The target was a HEAT repeat domain-containing protein from Hyphomicrobiales.

Target sequence: MLTGGHPNSLGRTLDVVECVLDDHERFEELYQCYFSDDEVVRLRTSNAIRRVFKEHPEWFEDYVERLMTEITQIDQPSTKWTLSQLWLEYRSRLTGDQMERAKEYLVVTLHEEDDWIVLNMTMKTLQHFVKDDPSLIPKIAERARLLAKDRRNSVAKGAVKLLNAAGEPVDLLK

Starting minibinder: NLTELLEEFKKALEEKAENGTIEEAIALFYEYADIFADQLDDDDDDEFFNFPEKFQDVFFEVIQ

Predicted starting complex, target first:
């Protein structure tokens, strides 16, 4: 299903979402597509799961432990940036321990990744988290200052916004 | 604007789908996403946060 072509409008991703919305058991089938060896299938899966969680945020609570233990291991940019989006969107549904693991994920991802979309979704999420948890600031400030000088405009702008949210000085001389 | 950029992305992607590789199609996604991100005002936080989904929808329409 996720591997098939579809010429109509938004294609088979929306067909899968609609099929899943009525059936939690079909959501498990969708989740298993994260483990496909086909990168396009995995790309579709990240998109579809985020769309389903918008309609069924309580299903996020059912899957968050597995997202944090299994899906964080997938080395694909779209999977990584979608996880950063989910941590922000559903932050009110995280337990204290889950919140700390989400923060660790964001710090590690900010330091280890270079994909500009991954970096920006991670920095956008961190902008919100640093306001509530200043202990994050020393963990990210040096990396954010380097990213603020990045040649890629969107990365530099995202890092400046993160530094401003953290109350950290910004030096834009490049 | 976003609508025009998505239409240009779709046309470019359709040409690549006929005679290119999946890697080239993914590179087009990043190229057009980057153009869009450069055009956004600093005040468009929600649009920036959700933009990948819009380009992915076009990608899935063509690459399906």
């Amino acid at each position: 299903m996720l591997t098939g072509g579809h010429p109509n409008s938004l294609g088979r991703t929306l067909d899968v979402v609609e099929c899943v919305l009525d059936d939690h058991e079909r959501f498990e089938e969708l989740y298993q597509c994260y483990f496909s060896d086909d990168e396009v299938v995995r790309l579709r899966t990240s998109n579809a799961i985020r769309r389903v969680f918008k309609e069924h945020p309580e299903w996020f609570e059912d899957y968050v432990e597995r997202l944090m233990t299994e899906i964080t291991q997938i080395d694909q940019p779209s999977t990584k940036w979608t996880l950063s989006q989910l941590w922000l969107e559903y932050r009110s549904r995280l337990t204290g321990d889950q919140m700390e693991r989400a923060k660790e994920y964001l710090v590690v991802t900010l330091h280890e990744e270079d994909d500009w979309i991954v970096l920006n979704m991670t920095m956008k999420t961190l902008q919100h988290f640093v306001k509530d948890d200043p202990s994050l600031i020393p963990k990210i400030a040096e990396r954010a200052r380097l990213l603020a000088k990045d040649r890629r405009n969107s990365v530099a702008k995202g890092a400046v916004k993160l530094l401003n949210a953290a109350g950290e000085p910004v030096d834009l001389l490049k | 604007n976003l609508t025009e950029l998505l239409e240009e992305f779709k046309k470019a992607l359709e040409e690549k789908a006929e005679n290119g590789t999946i890697e080239e199609a993914i590179a087009l996604f990043y190229e057009y996403a980057d153009i869009f991100a450069d055009q956004l005002d600093d005040d468009d936080d929600d649009e920036f946060f959700n933009f990948p989904e819009k380009f992915q929808d076009v990608f899935f329409e063509v690459i399906q």

All the structures and binding outcomes here came from prediction, and none was measured.

The first design was F29E+F49L. Binder Phe29 had rested on target Trp81 and Ile117, and Phe49 on target Gln85, Leu88, Glu89, Met121 and Lys124. Predicted engagement of the target waned sharply, so the starting binder remained the parent sequence. Glu29 only grazed target Leu43, and Leu49 covered less surface. Putting a charge against a hydrophobic patch was a likely cost, though either edit could have contributed.

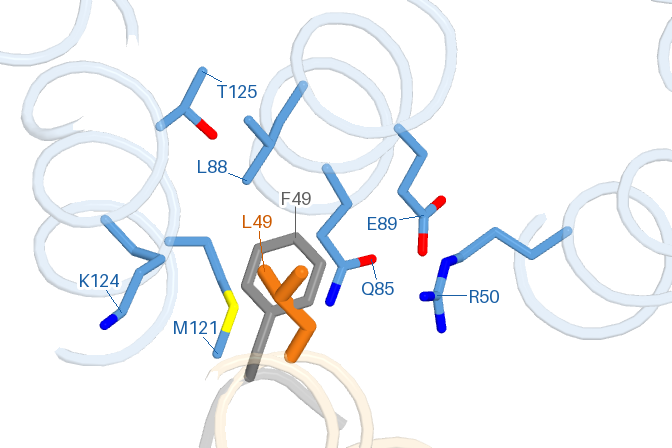
F49L near target Gln85, Leu88 and Lys124, with the old side chain gray, the new one orange and target residues blue. The close-ups each come from a single predicted structure, whose polar contacts are dashed; the text goes by what most predictions agree on, which may be fewer bonds.

In F51Y+D57E, Phe51 had contacted target Trp116, Ile117 and Met121, while Asp57 had touched target Leu10 and paired with Arg51. The model indicated impaired binding, and the pair was dropped. Glu57 kept its partners but Tyr51 lost Ile117, perhaps because a hydroxyl fitted this nonpolar spot poorly.

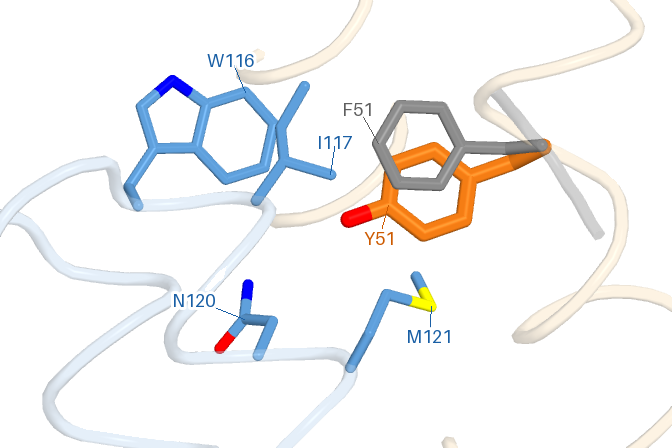
F51Y beside target Trp116, Ile117 and Met121.

Next came F60L+E61D. Phe60 had lain against target Leu43, Arg44 and Asn47, and Glu61 had brushed target Ser9. This was a probable improvement and became the parent sequence. Leu60 kept the packing and added a backbone hydrogen bond to Arg44, while Asp61 hydrogen bonded to the target's Ser9–Leu10 loop. The smaller side chains may together have let the helix sit closer.

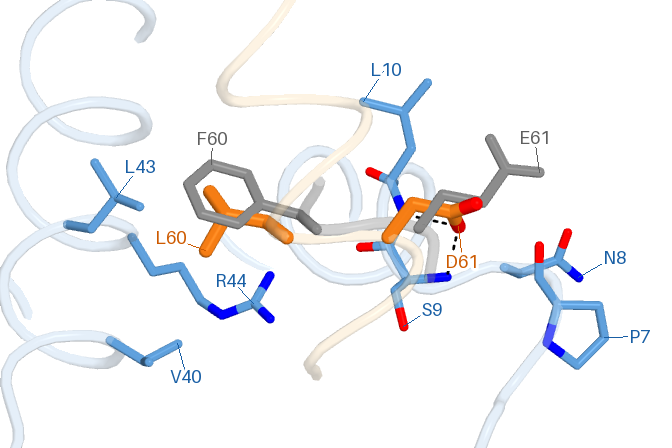
F60L+E61D near target Ser9, Leu10, Leu43 and Arg44.

D45W+P52T+D61M replaced Asp45, which had paired with target Lys124 and Lys161, Pro52, which had sat on target Trp81 and Met121, and the loop-binding Asp61. It was flagged as probably far looser than the parent sequence and discarded. Trp45 spread over target Asn120, Lys157 and their neighbors, Thr52 lost contact, and Met61 merely touched Leu10. The added surface apparently could not repay the lost polar bonds and proline packing.

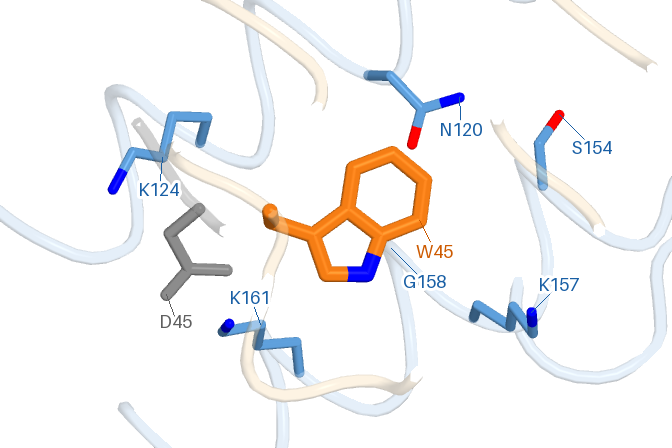
D45W among target Asn120, Lys124, Lys157 and Lys161.

F59G+L60F+D61L changed Phe59, which had leaned on target Leu43, along with Leu60 on the target's Leu43–Asn47 stretch and Asp61 at the loop. The substitutions greatly reduced predicted affinity and were not kept. Gly59 and Phe60 ended up by the target loop, and Leu61 had no stable partner. Phenylalanine had fitted position 60 at the start, so I suspect the glycine, which removed a hydrophobic contact and tends to weaken helices.

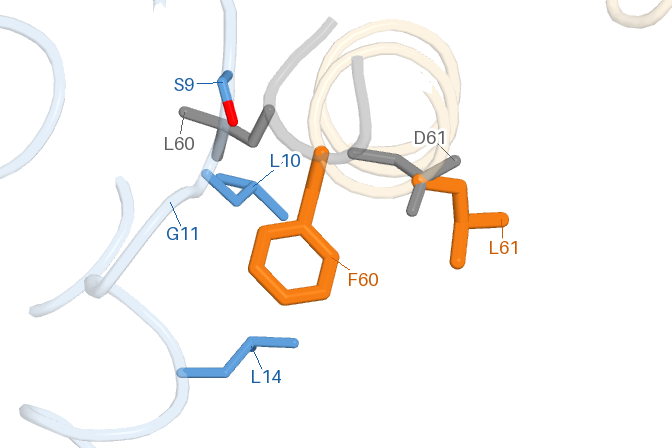
L60F+D61L near target Ser9 and Leu10, with the old binder overlaid on the new pose.

Before I26M+E53T+Q56E, Ile26 had grazed target Glu39, Glu53 had paired with target Arg50, Arg51 and Lys54, and Gln56 had touched target Leu43. Modelled engagement intensified, making this the parent sequence. Glu56 hydrogen bonded to target Asn47 and Trp81, Thr53 hydrogen bonded to Arg50, and Met26 stayed peripheral. A carboxylate can accept bonds from both an amide and an indole, which may have outweighed the lost salt bridges, although no edit was tested alone.

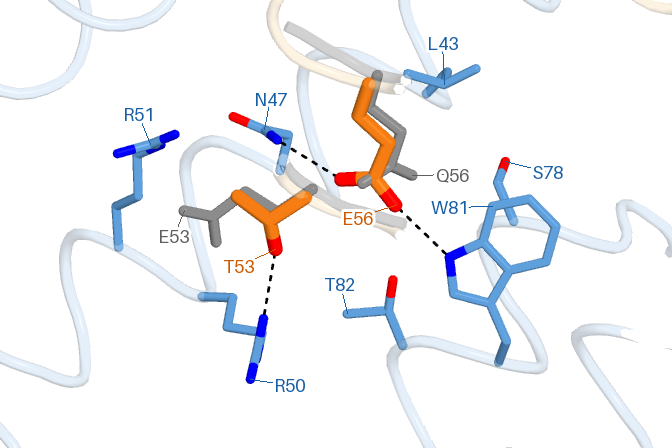
Q56E+E53T near target Asn47, Arg50 and Trp81.

P52Y+L60E+I63L altered Pro52 on target Trp81, Ile117 and Met121, Leu60 on target Leu43, Arg44 and Asn47, and Ile63 on target Val40. Predicted binding was severely impaired, and the design was dropped. The model could not place the binder with confidence, so there were no contacts to interpret. Crowding by tyrosine or a charge beside Leu43 were possible causes.

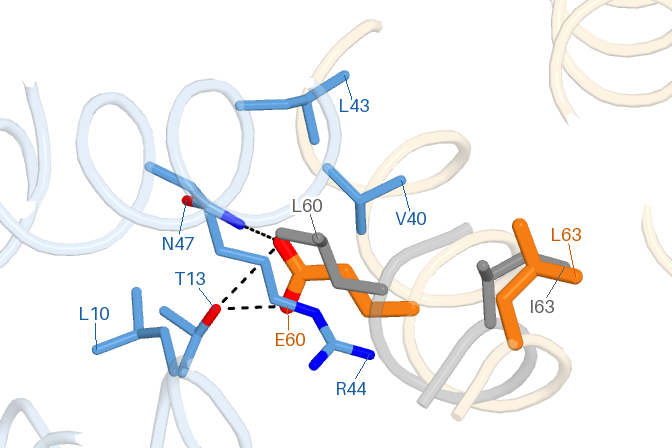
L60E+I63L near target Val40, Leu43 and Arg44.

In L5I+E18K+D38N, Leu5 and Glu18 had made no lasting target contact, and Asp38 had hydrogen bonded to target Asn153. The verdict was a probable improvement, and all three edits were carried forward. Asn38 kept that bond, the other two stayed off the interface, and binder Tyr30 gained packing on target Trp81. These small shifts did not clearly explain the gain.

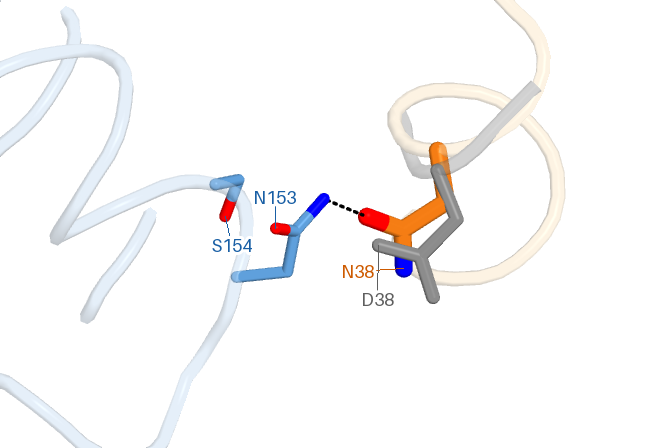
D38N beside target Asn153 and Ser154.

A33L+F48S replaced Ala33, which had sat against target Trp116, and Phe48, which had covered target Asn120, Met121 and Lys124. It came out as probably looser than the parent sequence and was set aside. Leu33 also reached target Ile117, but Ser48 lost contact, and binder Tyr30 and Pro52 came off target Trp81. Leucine may have crowded the interface while serine offered nothing in place of the ring.

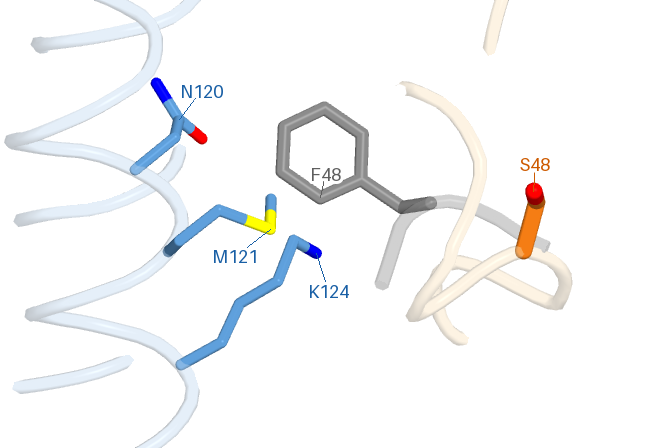
F48S near target Asn120, Met121 and Lys124.

With M26F+D45E+K54I, Met26 had skimmed target Glu39 and Leu43, Asp45 had bridged target Lys124 and Lys161, and binder Lys54 had lacked a steady partner. The edits were neutral for predicted affinity and were not adopted. Phe26 packed more fully, Glu45 paired only with Lys124, and Ile54 stayed clear. A small gain and loss may have canceled.

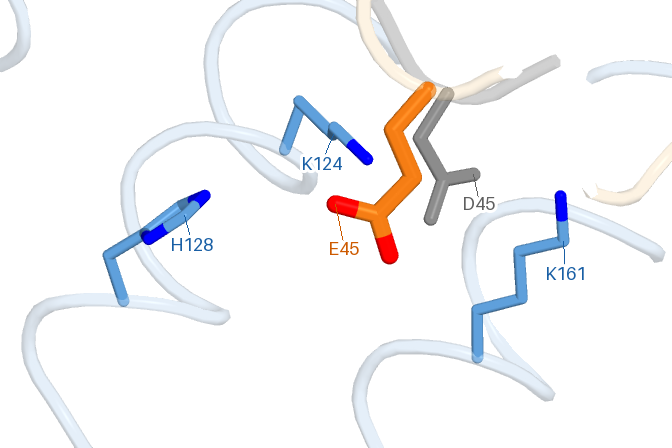
D45E near target Lys124, His128 and Lys161.

L28I+V58I involved two binder residues with no regular target contact. Computed engagement persisted essentially unchanged, and the parent sequence stood. Neither isoleucine reached the target, consistent with conservative swaps away from the interface.

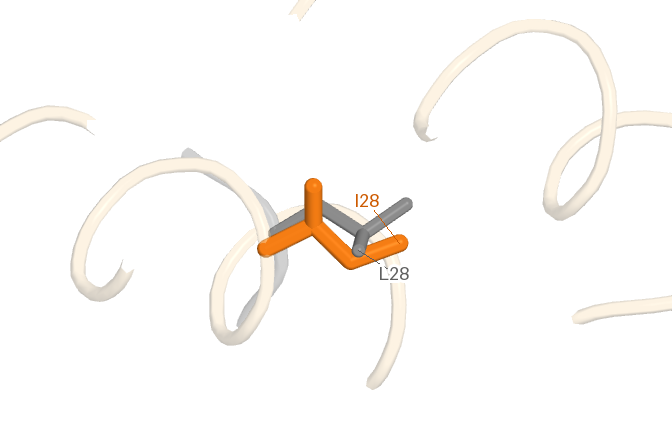
L28I, with no target residue close enough to draw.

E47L+F48D changed Glu47, which had been off the interface, and Phe48, which had rested on target Asn120, Met121 and Lys124. The model returned about the same binding, so the pair was not kept. Leu47 found no partner, while Asp48 took over the salt bridges to target Lys124 and Lys161 from binder Asp45. Unlike serine, an acid could apparently offset the missing ring by engaging the lysines.

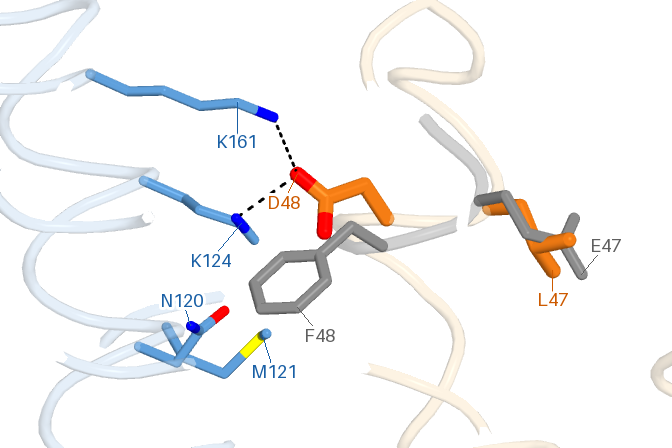
F48D+E47L near target Met121, Lys124 and Lys161.

In N50Q+L60W+I63E, Asn50 had hydrogen bonded to target Arg50, Leu60 had lain on target Leu43, Arg44 and Asn47, and Ile63 on target Val40. This was a probable large impairment and was discarded. The binder shifted, and none of the new residues held a contact. Tryptophan's bulk and a charge facing Val40 could each have dislodged it.

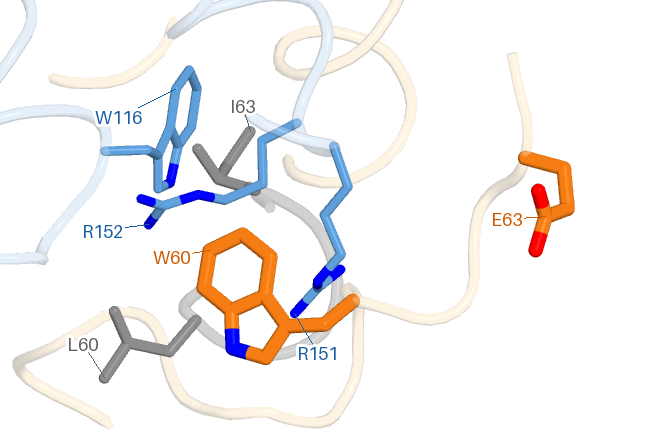
L60W+I63E near target Trp116, Arg151 and Arg152, with the old binder overlaid on the new pose.

E24D+L28I+D45E combined two noncontacting positions with Asp45, the partner of target Lys124 and Lys161. It was probably indistinguishable from the parent sequence, which stayed. Asp24 and Ile28 remained off the target, and Glu45 again paired only with Lys124, suggesting that the Lys161 bridge was dispensable.

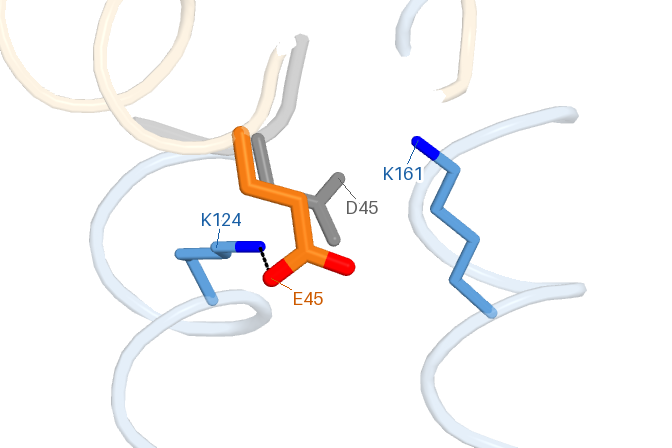
D45E beside target Lys124 and Lys161.

For A37V+F48D, Ala37 had touched target Trp116, and Phe48 had covered target Asn120, Met121 and Lys124. Predicted affinity hardly moved, and neither edit was retained. Val37 still met Trp116, so there seemed to be a little room there. Asp48 again paired with target Lys124 and Lys161, while binder Asp42 and Asp45 lost bonds to nearby lysines.

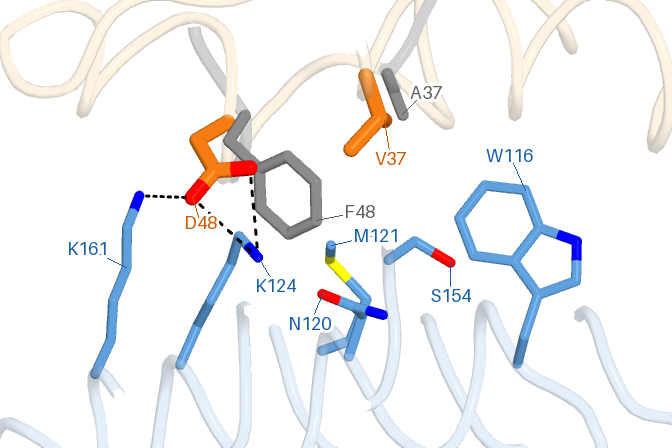
F48D+A37V near target Trp116, Lys124 and Lys161.

A33P+D61E changed Ala33, against target Trp116, and Asp61, which by then had no steady contact. Modelled engagement fell steeply, and the design was dropped. Pro33 still touched Trp116 and Glu61 reached target Leu10, but binder Ile22 left target Glu39 and Val40, and Phe29 left target Ile117. Proline probably distorted the second helix, which carried those contacts.

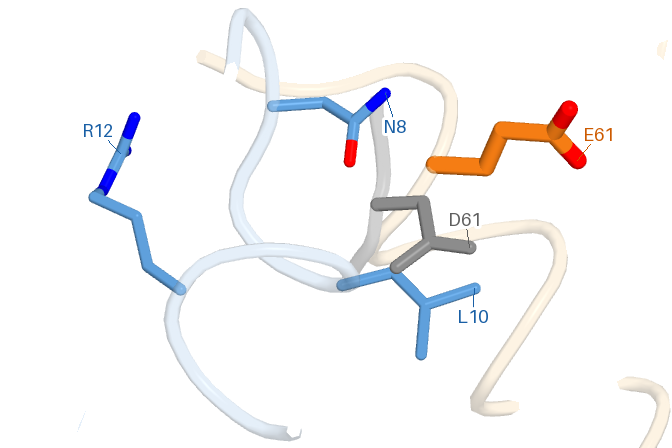
D61E near target Asn8, Leu10 and Arg12.

In D34N+D57G, Asp34 had leaned on target Trp116, and Asp57 had bonded to target Asn47 and Arg51. The model gave roughly unaltered binding, leaving the parent sequence in place. Asn34 kept its packing, and Gly57 gave up the polar bonds. These may have been worth little, or a new backbone hydrogen bond from binder Thr53 to Asn47 may have compensated.

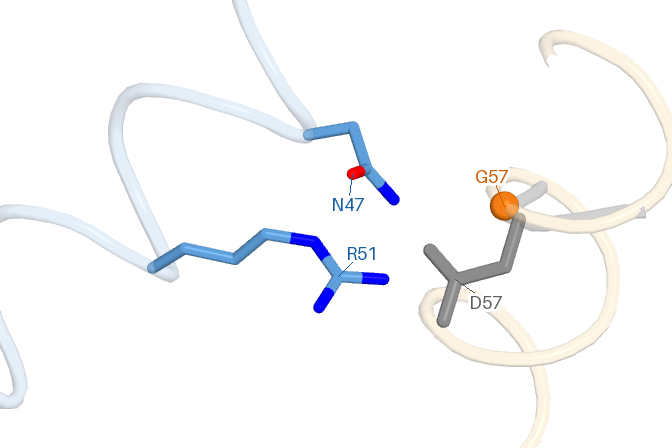
D57G near target Asn47 and Arg51.

F51M+L60T replaced Phe51, on target Trp116, Ile117 and Met121, and Leu60, on target Leu43, Arg44 and Asn47. It was a probable wash and was not adopted. Met51 kept only Trp116, while Thr60 packed on Arg44 and made backbone hydrogen bonds to it and target Ser9. Since methionine also lost Ile117, that loss alone could not readily explain the earlier tyrosine design's decline.

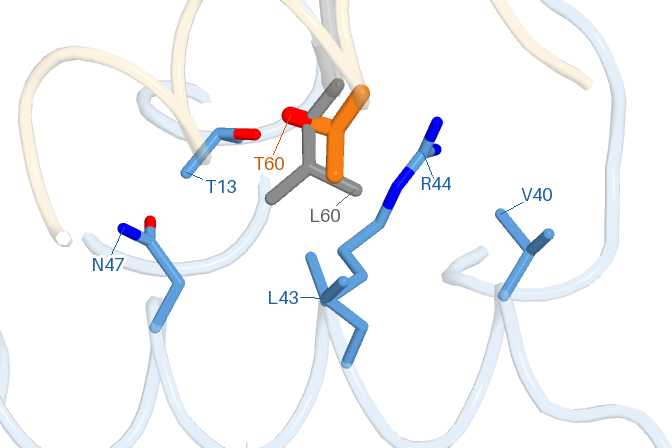
L60T near target Leu43, Arg44 and Asn47.

F29M+D61E changed Phe29, which had contacted target Trp81 and Ile117, and the unpartnered Asp61. It was flagged as probably no different from the parent sequence and was not kept. Met29 stayed on Trp81, suggesting that a nonpolar chain sufficed, and Glu61 had no stable contact. Tolerance of D61E here also pointed to proline as the problem in A33P+D61E.

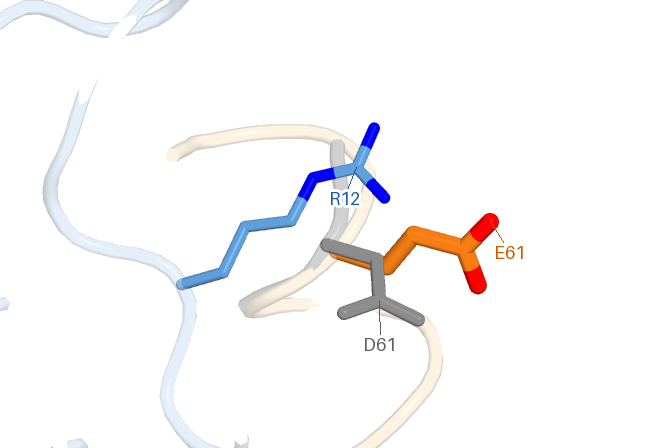
D61E near target Arg12.

The best design overall carried F60L+E61D, I26M+E53T+Q56E and L5I+E18K+D38N. It ranked far above the start, with a confidently predicted interface.

Final sequence: NLTEILEEFKKALEEKAKNGTIEEAMALFYEYADIFANQLDDDDDDEFFNFPTKFEDVFLDVIQ

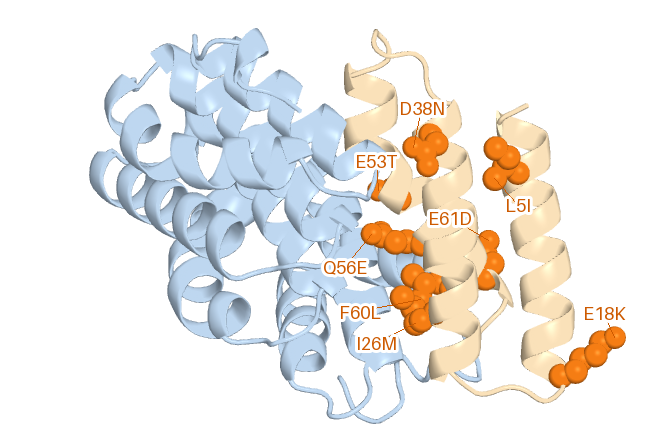
The whole final complex, with the target pale blue, the binder pale orange and side chains that differ from the start as orange spheres.

Taken together, the predictions favored nonpolar cover of target Trp81, Trp116, Ile117 and Met121, supplied by binder Phe29, Tyr30, Ala33, Phe51 and Pro52, with Phe49 reaching target Leu88. Methionine was tolerated at 29 and 51. Around target Val40, Leu43 and Arg44, they favored hydrophobic residues at binder positions 22, 59 and 63, and a modest side chain such as leucine or threonine at 60.

The preferred polar contacts were binder Glu56 to target Asn47 and Trp81, Asn50 and Thr53 to target Arg50, Asn38 to target Asn153, and an acid at 45 or 48 to target Lys124. Extra salt bridges brought no reliable predicted gain. The predictions argued against charges at 29, 60 or 63, large side chains at 33 or 52, tryptophan at 45 or 60, tyrosine at 51, proline at 33 and glycine at 59, though each of these was seen only alongside other edits.